Designing a minibinder for a putative pterin-4-alpha-carbinolamine dehydratase

The target is a putative pterin-4-alpha-carbinolamine dehydratase from a Rhodothermaceae bacterium. Its site combines a largely hydrophobic helix face, a neighbouring strand and nearby loops. All structures and binding outcomes here are computed predictions, not experimental measurements.

Target sequence: MNRDPLDQKTLNDALASLQNWEFRNDRLTRTFKFADFREAVAFIVRIGFCADHLDHHPILYNVYNQVSIELTTHSAGNRVSQMDVLLAQAIDKVFGK

Starting binder, 63 residues: MSERDFTERVTITVTVNRKSPGAGDEYFAKLLAGKLILLLLHDANPDILPEFRISWTDEDDDQ

This is the structural model for those sequences.
Amino acid sequence: MNRDPLDQKTLNDALASLQNWEFRNDRLTRTFKFADFREAVAFIVRIGFCADHLDHHPILYNVYNQVSIELTTHSAGNRVSQMDVLLAQAIDKVFGK
Amino acid sequence: MSERDFTERVTITVTVNRKSPGAGDEYFAKLLAGKLILLLLHDANPDILPEFRISWTDEDDDQ
Repeated sequence: MNRDPLDQKTLNDALASLQNWEFRNDRLTRTFKFADFREAVAFIVRIGFCADHLDHHPILYNVYNQVSIELTTHSAGNRVSQMDVLLAQAIDKVFGK
Repeated sequence: MSERDFTERVTITVTVNRKSPGAGDEYFAKLLAGKLILLLLHDANPDILPEFRISWTDEDDDQ
């Protein structure tokens, strides 16, 4: 899988298709909100399987019903790579939007 | 939803050294363990506010 940093055009195209993700501090970020803690836990566990399958793992923060995710690639100098885009897409499918 | 009825916070913060052998497996194991612990604690006492963080580190093992 490609872990090289994305050029600006490719990054801009990816961001256009990832409308609910923000690019901030060389990371893709998104916050998800659920009805309750159980739904947030279920989401996190499913993301865990996605990350394991891709061998690419997010920074993740959860408080009760809110999950905040940051995606970046260390071997790319902590910049966004294709792996971050793929994981963002997988996470969006788990969320269902 | 009664989010403002929480009486105490329980926090699990986990880091995984990305240089550790099997770091991906360690990440997944710690994620599952942390979430299971918090789920069980909150199920037993819904007045706790469960908080969880997992991230990577490059810190040397001299810590």

The binder lays a helix along target Phe37, Val41, Ile44, Val45, Gly48 and Phe49, and pairs a strand with the backbone of target Leu60, Asn62 and Tyr64. Each round makes replacements in the template, meaning the best design so far, and is judged against it.

Problem 1. Is predicted binding better or worse with L38Y/L49V?

Solution. Far worse. In the template, binder Leu38 rests on target Phe37 and binder Leu49 on target Val63, whereas the variant cannot be placed reliably. Tyrosine may be too bulky or valine too short, but the effects cannot be separated.

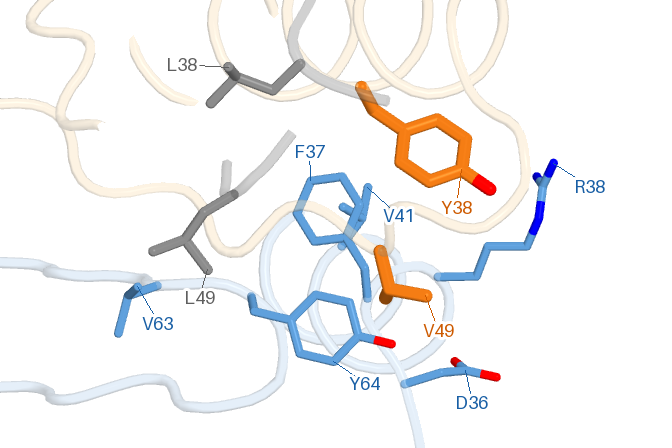
L38Y/L49V overlaid on the template's pose near target Phe37 and Val63, with old side chains gray, new ones orange and target residues blue. Here and below, any dashes link polar atoms that lie close in one sampled model; the text counts only contacts that most of the models share.

Problem 2. Does Y27V/L49W reduce the binder's hold on the target?

Solution. Yes, the modelled hold is greatly reduced. Binder Tyr27 lies against target His57 and Pro58, hydrogen-bonding to the proline's backbone, which a valine side chain cannot do. Tryptophan might also crowd target Val63, though there is no dependable structure to check.

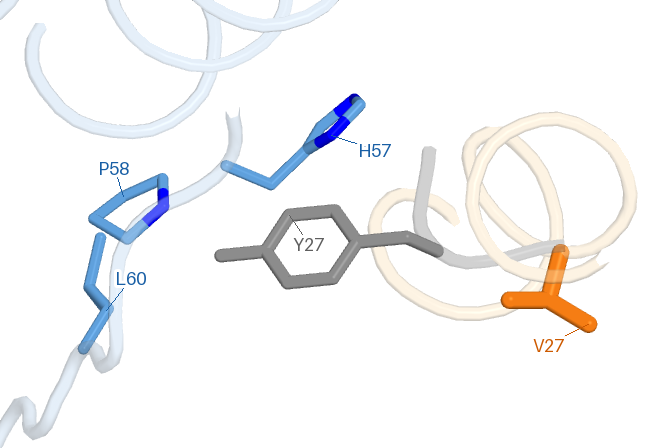
Y27V overlaid on the template's pose beside target His57, Pro58 and Leu60.

Problem 3. Which way does affinity move with F28L/L32I?

Solution. Sharply downward, in the prediction. Binder Phe28 covers target Gly48 and Phe49, and binder Leu32 meets target Val45. Both replacements stay hydrophobic, yet no clear binding mode emerges, suggesting that shape matters here.

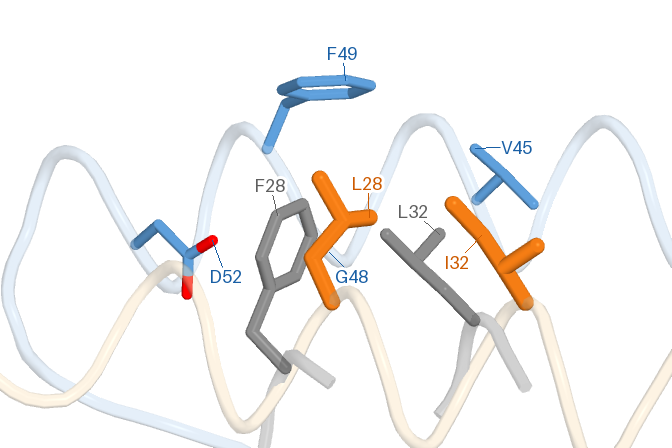
F28L/L32I with target Val45, Gly48, Phe49 and Asp52.

Problem 4. Would D43E hurt the binder's grip?

Solution. Yes, it is expected to weaken binding severely. Binder Asp43 forms a salt bridge with target Arg38. Glutamate keeps the charge and adds only a methylene group, but the variant's placement becomes uncertain. The contacts do not explain so large an effect.

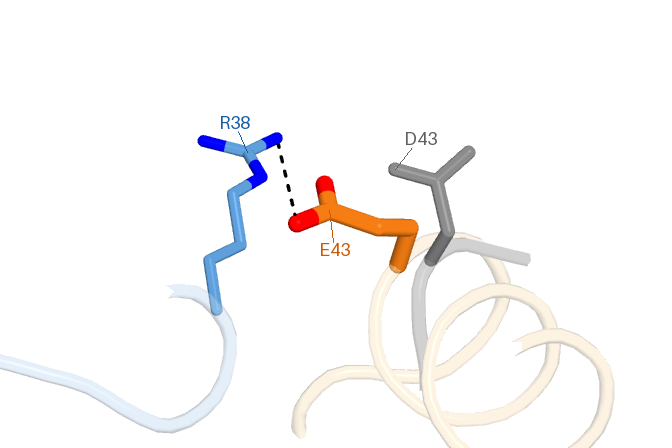
D43E beside target Arg38.

Problem 5. True or false: M1Y/W56T binds less tightly than the template.

Solution. True, far less tightly by prediction. Binder Met1 touches target Asp36, while binder Trp56 leans on target His57 and hydrogen-bonds to its backbone. The variant has no trustworthy pose. Losing the large indole ring is a plausible cause, though it is not tested alone.

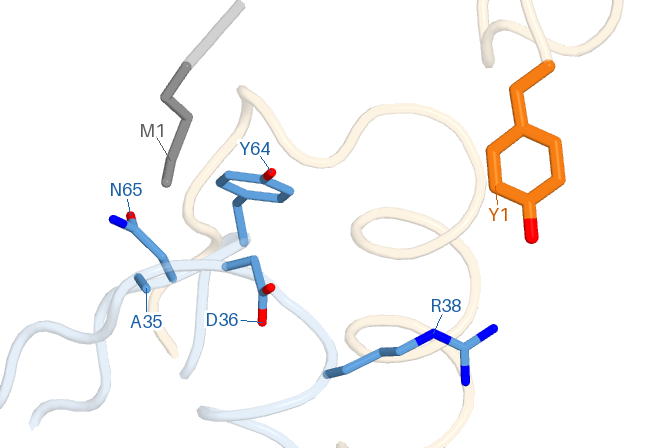
M1Y overlaid on the template's pose near target Asp36, Arg38 and Tyr64.

Problem 6. Does binding get worse or better with G24S/D43E?

Solution. Better, the model predicts, and this becomes the template. Binder Gly24 only grazes target His57, whereas the new serine hydrogen-bonds to target Asp55. Binder Glu43 keeps the salt bridge to target Arg38. Binder Leu39 loses contact with that arginine, and binder His42 gains target Tyr64. Since D43E alone fares badly, the serine appears to make the difference, perhaps by anchoring this end of the helix.

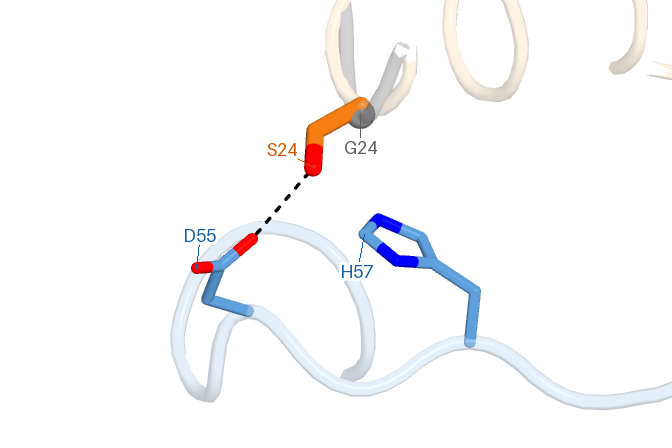
G24S with target Asp55 and His57.

Problem 7. Does I54L/W56E loosen the binder's hold?

Solution. Yes, the computed hold is much looser. Binder Leu54 keeps the backbone hydrogen bond with target Leu60 but loses isoleucine's packing there. Binder Glu56 still touches and hydrogen-bonds to target His57. The cost may lie in reduced hydrophobic cover from either replacement.

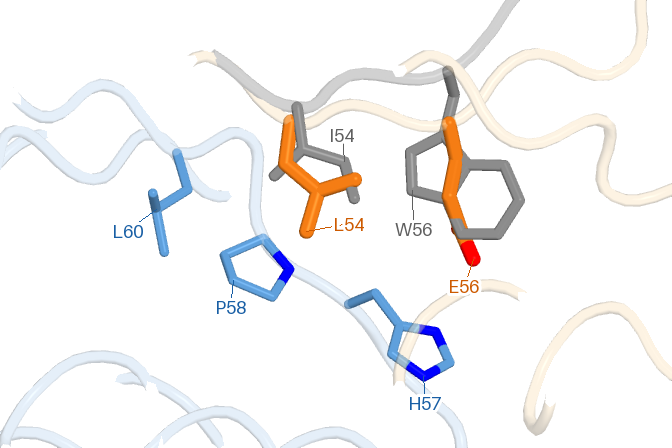
I54L/W56E with target His57, Pro58 and Leu60.

Problem 8. In which direction does E3K/F28L move affinity?

Solution. Upward, as modelled, and both replacements enter the template. Binder position 3 has no lasting target contact before or after. Binder Leu28 meets target Gly48, Phe49 and Asp52, as phenylalanine does, while binder Leu31 gains target Gly48 and binder Glu51 gains target Val63. The smaller leucine may let the helix settle closer, but the charge reversal could also contribute. F28L fares badly alongside L32I in round 3, so any benefit seems to depend on context.

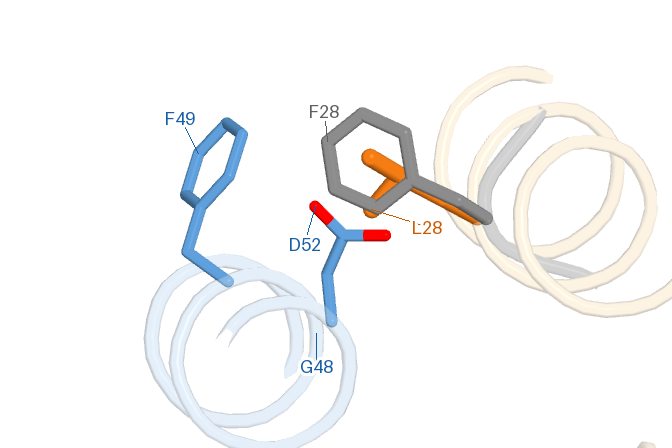
F28L with target Gly48, Phe49 and Asp52.

Problem 9. Would R18K weaken the grip on the target?

Solution. No, predicted binding holds about steady, and the template keeps Arg18. Either side chain rests against target His74, so both long, positive residues seem to serve. Elsewhere, packing contacts are gained and lost with little net effect.

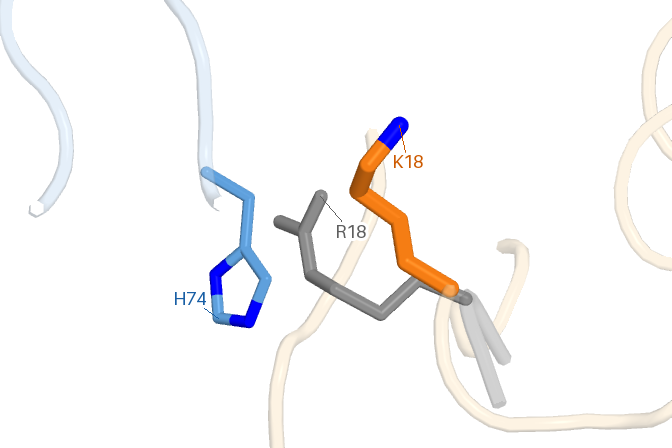
R18K beside target His74.

Problem 10. True or false: K3R/E43D binds less tightly than the template.

Solution. True, computed binding is far weaker. Binder position 3 still makes no steady contact, and binder Asp43 retains the salt bridge to target Arg38. Binder Trp56 loses its hydrogen bond to the backbone of target His57, but the contacts offer no clear explanation for such a drop.

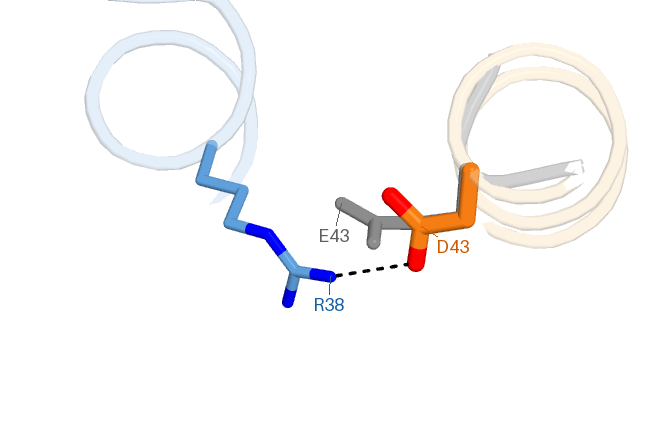
E43D beside target Arg38.

Problem 11. Is binding better or worse with Y27M/E43Y?

Solution. Much worse in the model, with no reliable placement. Methionine lacks the ring and hydroxyl that binder Tyr27 presents to target His57 and Pro58, and tyrosine lacks the charge that pairs binder Glu43 with target Arg38. Either loss could be responsible.

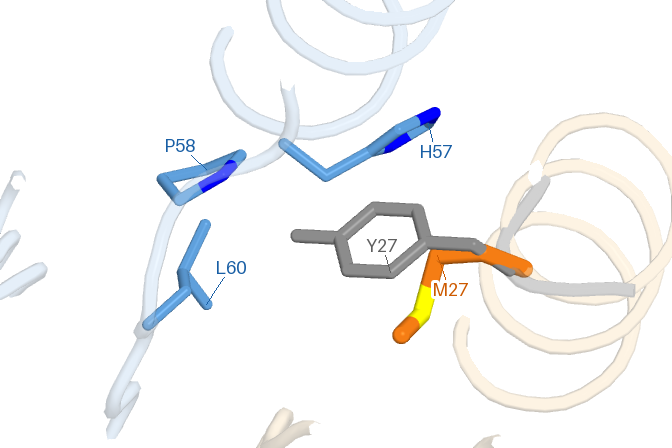
Y27M with target His57, Pro58 and Leu60.

Problem 12. Does K35R/F52L reduce how well the binder holds on?

Solution. Yes, the predicted hold falls steeply. Binder Lys35 lies across target Val41 and Ile44 and hydrogen-bonds to target Asn62, while binder Phe52 presses on target Leu60. The variant's arrangement is uncertain. Arginine's broad charged tip may fit poorly, or leucine may leave a gap.

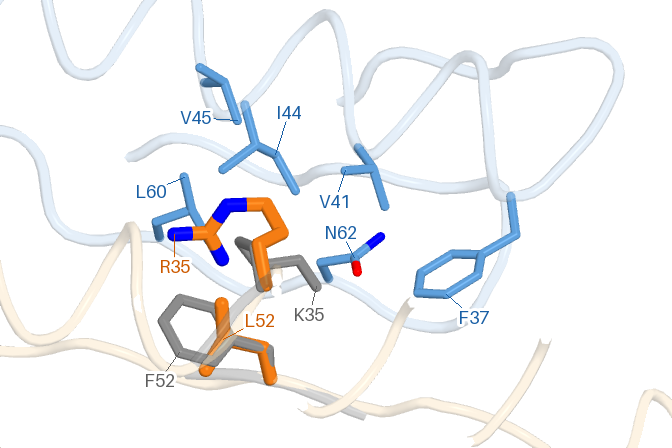
K35R/F52L with target Val41, Ile44, Leu60 and Asn62.

Problem 13. Where does affinity go with M1V/I54H?

Solution. Far downward, by computation, and no convincing complex forms. Binder Met1 only brushes target Tyr64, whereas binder Ile54 both pairs with and packs against target Leu60. A polar histidine beside that leucine is the likelier culprit, though this is an inference.

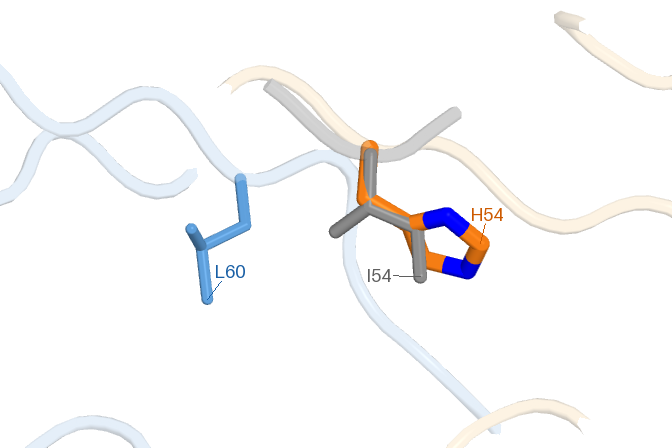
I54H beside target Leu60.

Problem 14. Would E51T/W56T harm the binder's grip?

Solution. Yes, a much weaker grip is expected, and the pose is unresolved. Binder Glu51 hydrogen-bonds to target Tyr61 and touches target Val63, and binder Trp56 engages target His57. Threonine generally suits strands but may lack the reach for these contacts.

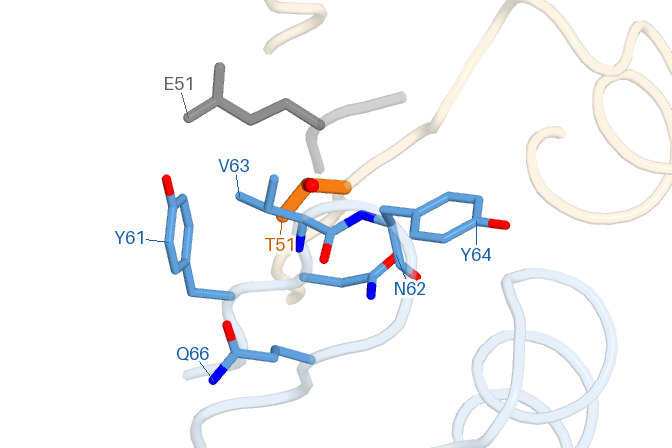
E51T overlaid on the template's pose near target Tyr61, Asn62 and Val63.

Problem 15. True or false: E43Q/F52V binds more weakly than the template.

Solution. True, far more weakly as predicted, with no settled binding mode. Glutamine removes the charge facing target Arg38, and valine removes the ring lying on target Leu60. Both variants that shrink binder Phe52 fare badly, though each carries a second replacement.

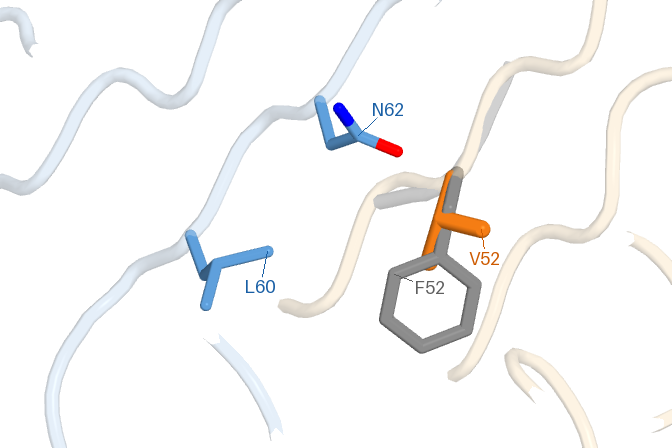
F52V with target Leu60 and Asn62.

Problem 16. Does L28Y/S55N make binding worse or better?

Solution. Far worse, according to the model. Binder Tyr28 keeps leucine's contacts with target Gly48 and Asp52 but loses target Phe49, and binder Asn55 scarcely reaches target Ile59, where serine packs. Binder Leu31 also loses target Gly48, and binder His42 loses target Tyr64. The larger ring may prop the helices apart.

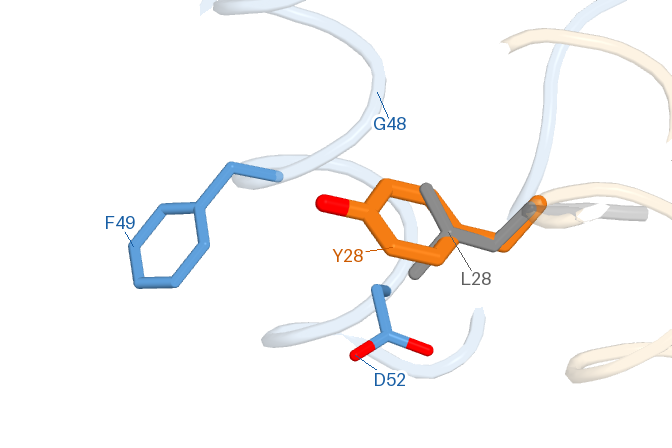
L28Y with target Gly48, Phe49 and Asp52.

Problem 17. Does E51F lessen the hold on the target?

Solution. Yes, the modelled hold drops greatly, and the binder cannot be positioned with confidence. Phenylalanine could in principle pack against target Tyr61 and Val63, but it cannot supply glutamate's hydrogen bond to the tyrosine. This single replacement suggests that the polar interaction matters.

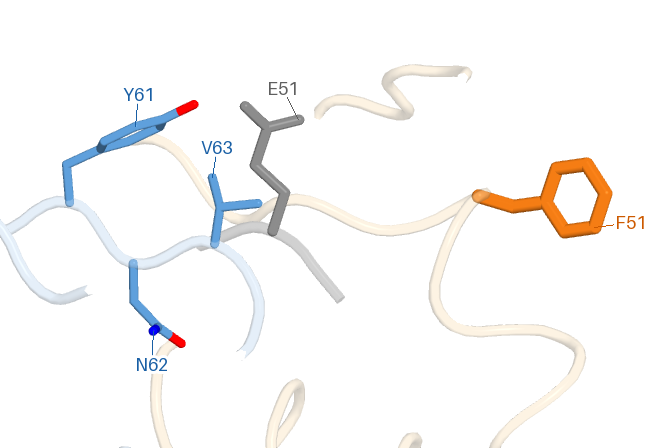
E51F overlaid on the template's pose near target Tyr61, Asn62 and Val63.

Problem 18. Which way does K35M shift affinity?

Solution. Upward, in the prediction, and it joins the template. Binder Met35 gives up lysine's hydrogen bond to target Asn62, keeps target Val41 and Ile44, and adds target Phe37. Binder Leu39 also gains target Val41. A flexible, uncharged chain probably suits this hydrophobic patch by avoiding the cost of burying a charge. The gain comes even though binder Glu51 loses target Val63 and binder Trp56 loses its hydrogen bond to target His57.

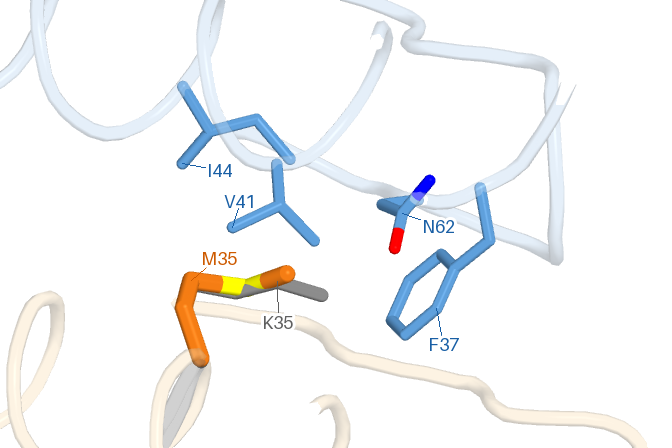
K35M with target Phe37, Val41, Ile44 and Asn62.

Problem 19. Would R18T/Y27Q hurt the grip?

Solution. Yes, predicted binding is weaker, so the template stands. Binder Thr18 loses arginine's contact with target His74. Binder Gln27 touches and hydrogen-bonds to target His57 but loses tyrosine's packing and hydrogen bond at target Pro58. Binder Ser24 gains a hydrogen bond to target His57, while binder Trp56 shifts from that histidine to target Ile59 and Thr72. The new contacts apparently do not repay the losses.

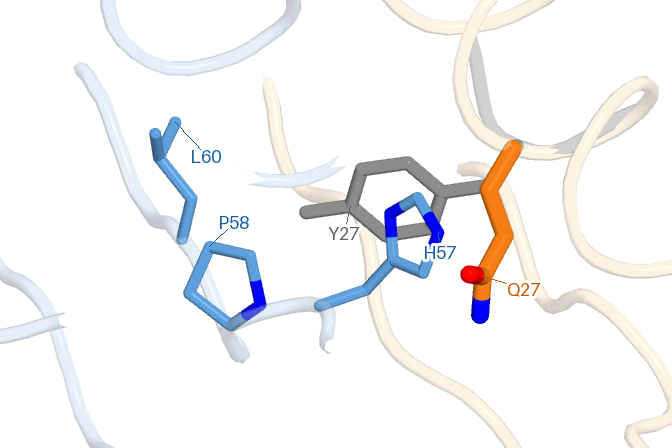
Y27Q with target His57, Pro58 and Leu60.

The best design is the round 18 variant, carrying E3K/G24S/F28L/K35M/D43E. It is predicted to bind far better than the starting design, and its interface is modelled with confidence.

Final sequence: MSKRDFTERVTITVTVNRKSPGASDEYLAKLLAGMLILLLLHEANPDILPEFRISWTDEDDDQ

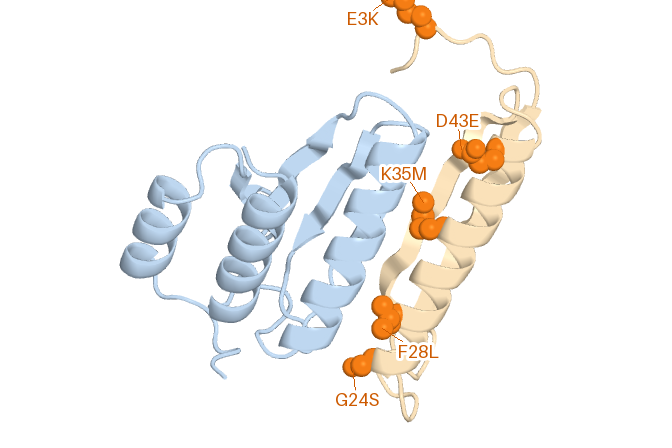
The final complex, with the target pale blue, the binder pale orange and side chains that differ from the start as orange spheres.

Against the target's helix, the predictions favor a hydrophobic stripe made of binder Leu28, Leu31, Leu32, Met35, Leu38 and Leu39, with methionine at 35 the most directly supported choice. Polar anchors flank the stripe: binder Ser24 for target Asp55, binder Tyr27 for target Pro58, and an acid at binder position 43 for target Arg38. Which acid does better appears to depend on the rest of the sequence.

Along the target's strand, the predictions favor backbone pairing through binder Pro50, Phe52 and Ile54, with the latter two covering target Leu60 and binder Glu51 hydrogen-bonding to target Tyr61. Binder position 18 accepts arginine or lysine. Phenylalanine at binder position 51 is best avoided. So, on the less certain evidence of paired replacements, are tyrosine at binder position 28, smaller residues in place of binder Tyr27, Phe52 or Trp56, and the changes tried at binder Leu49 and Ile54.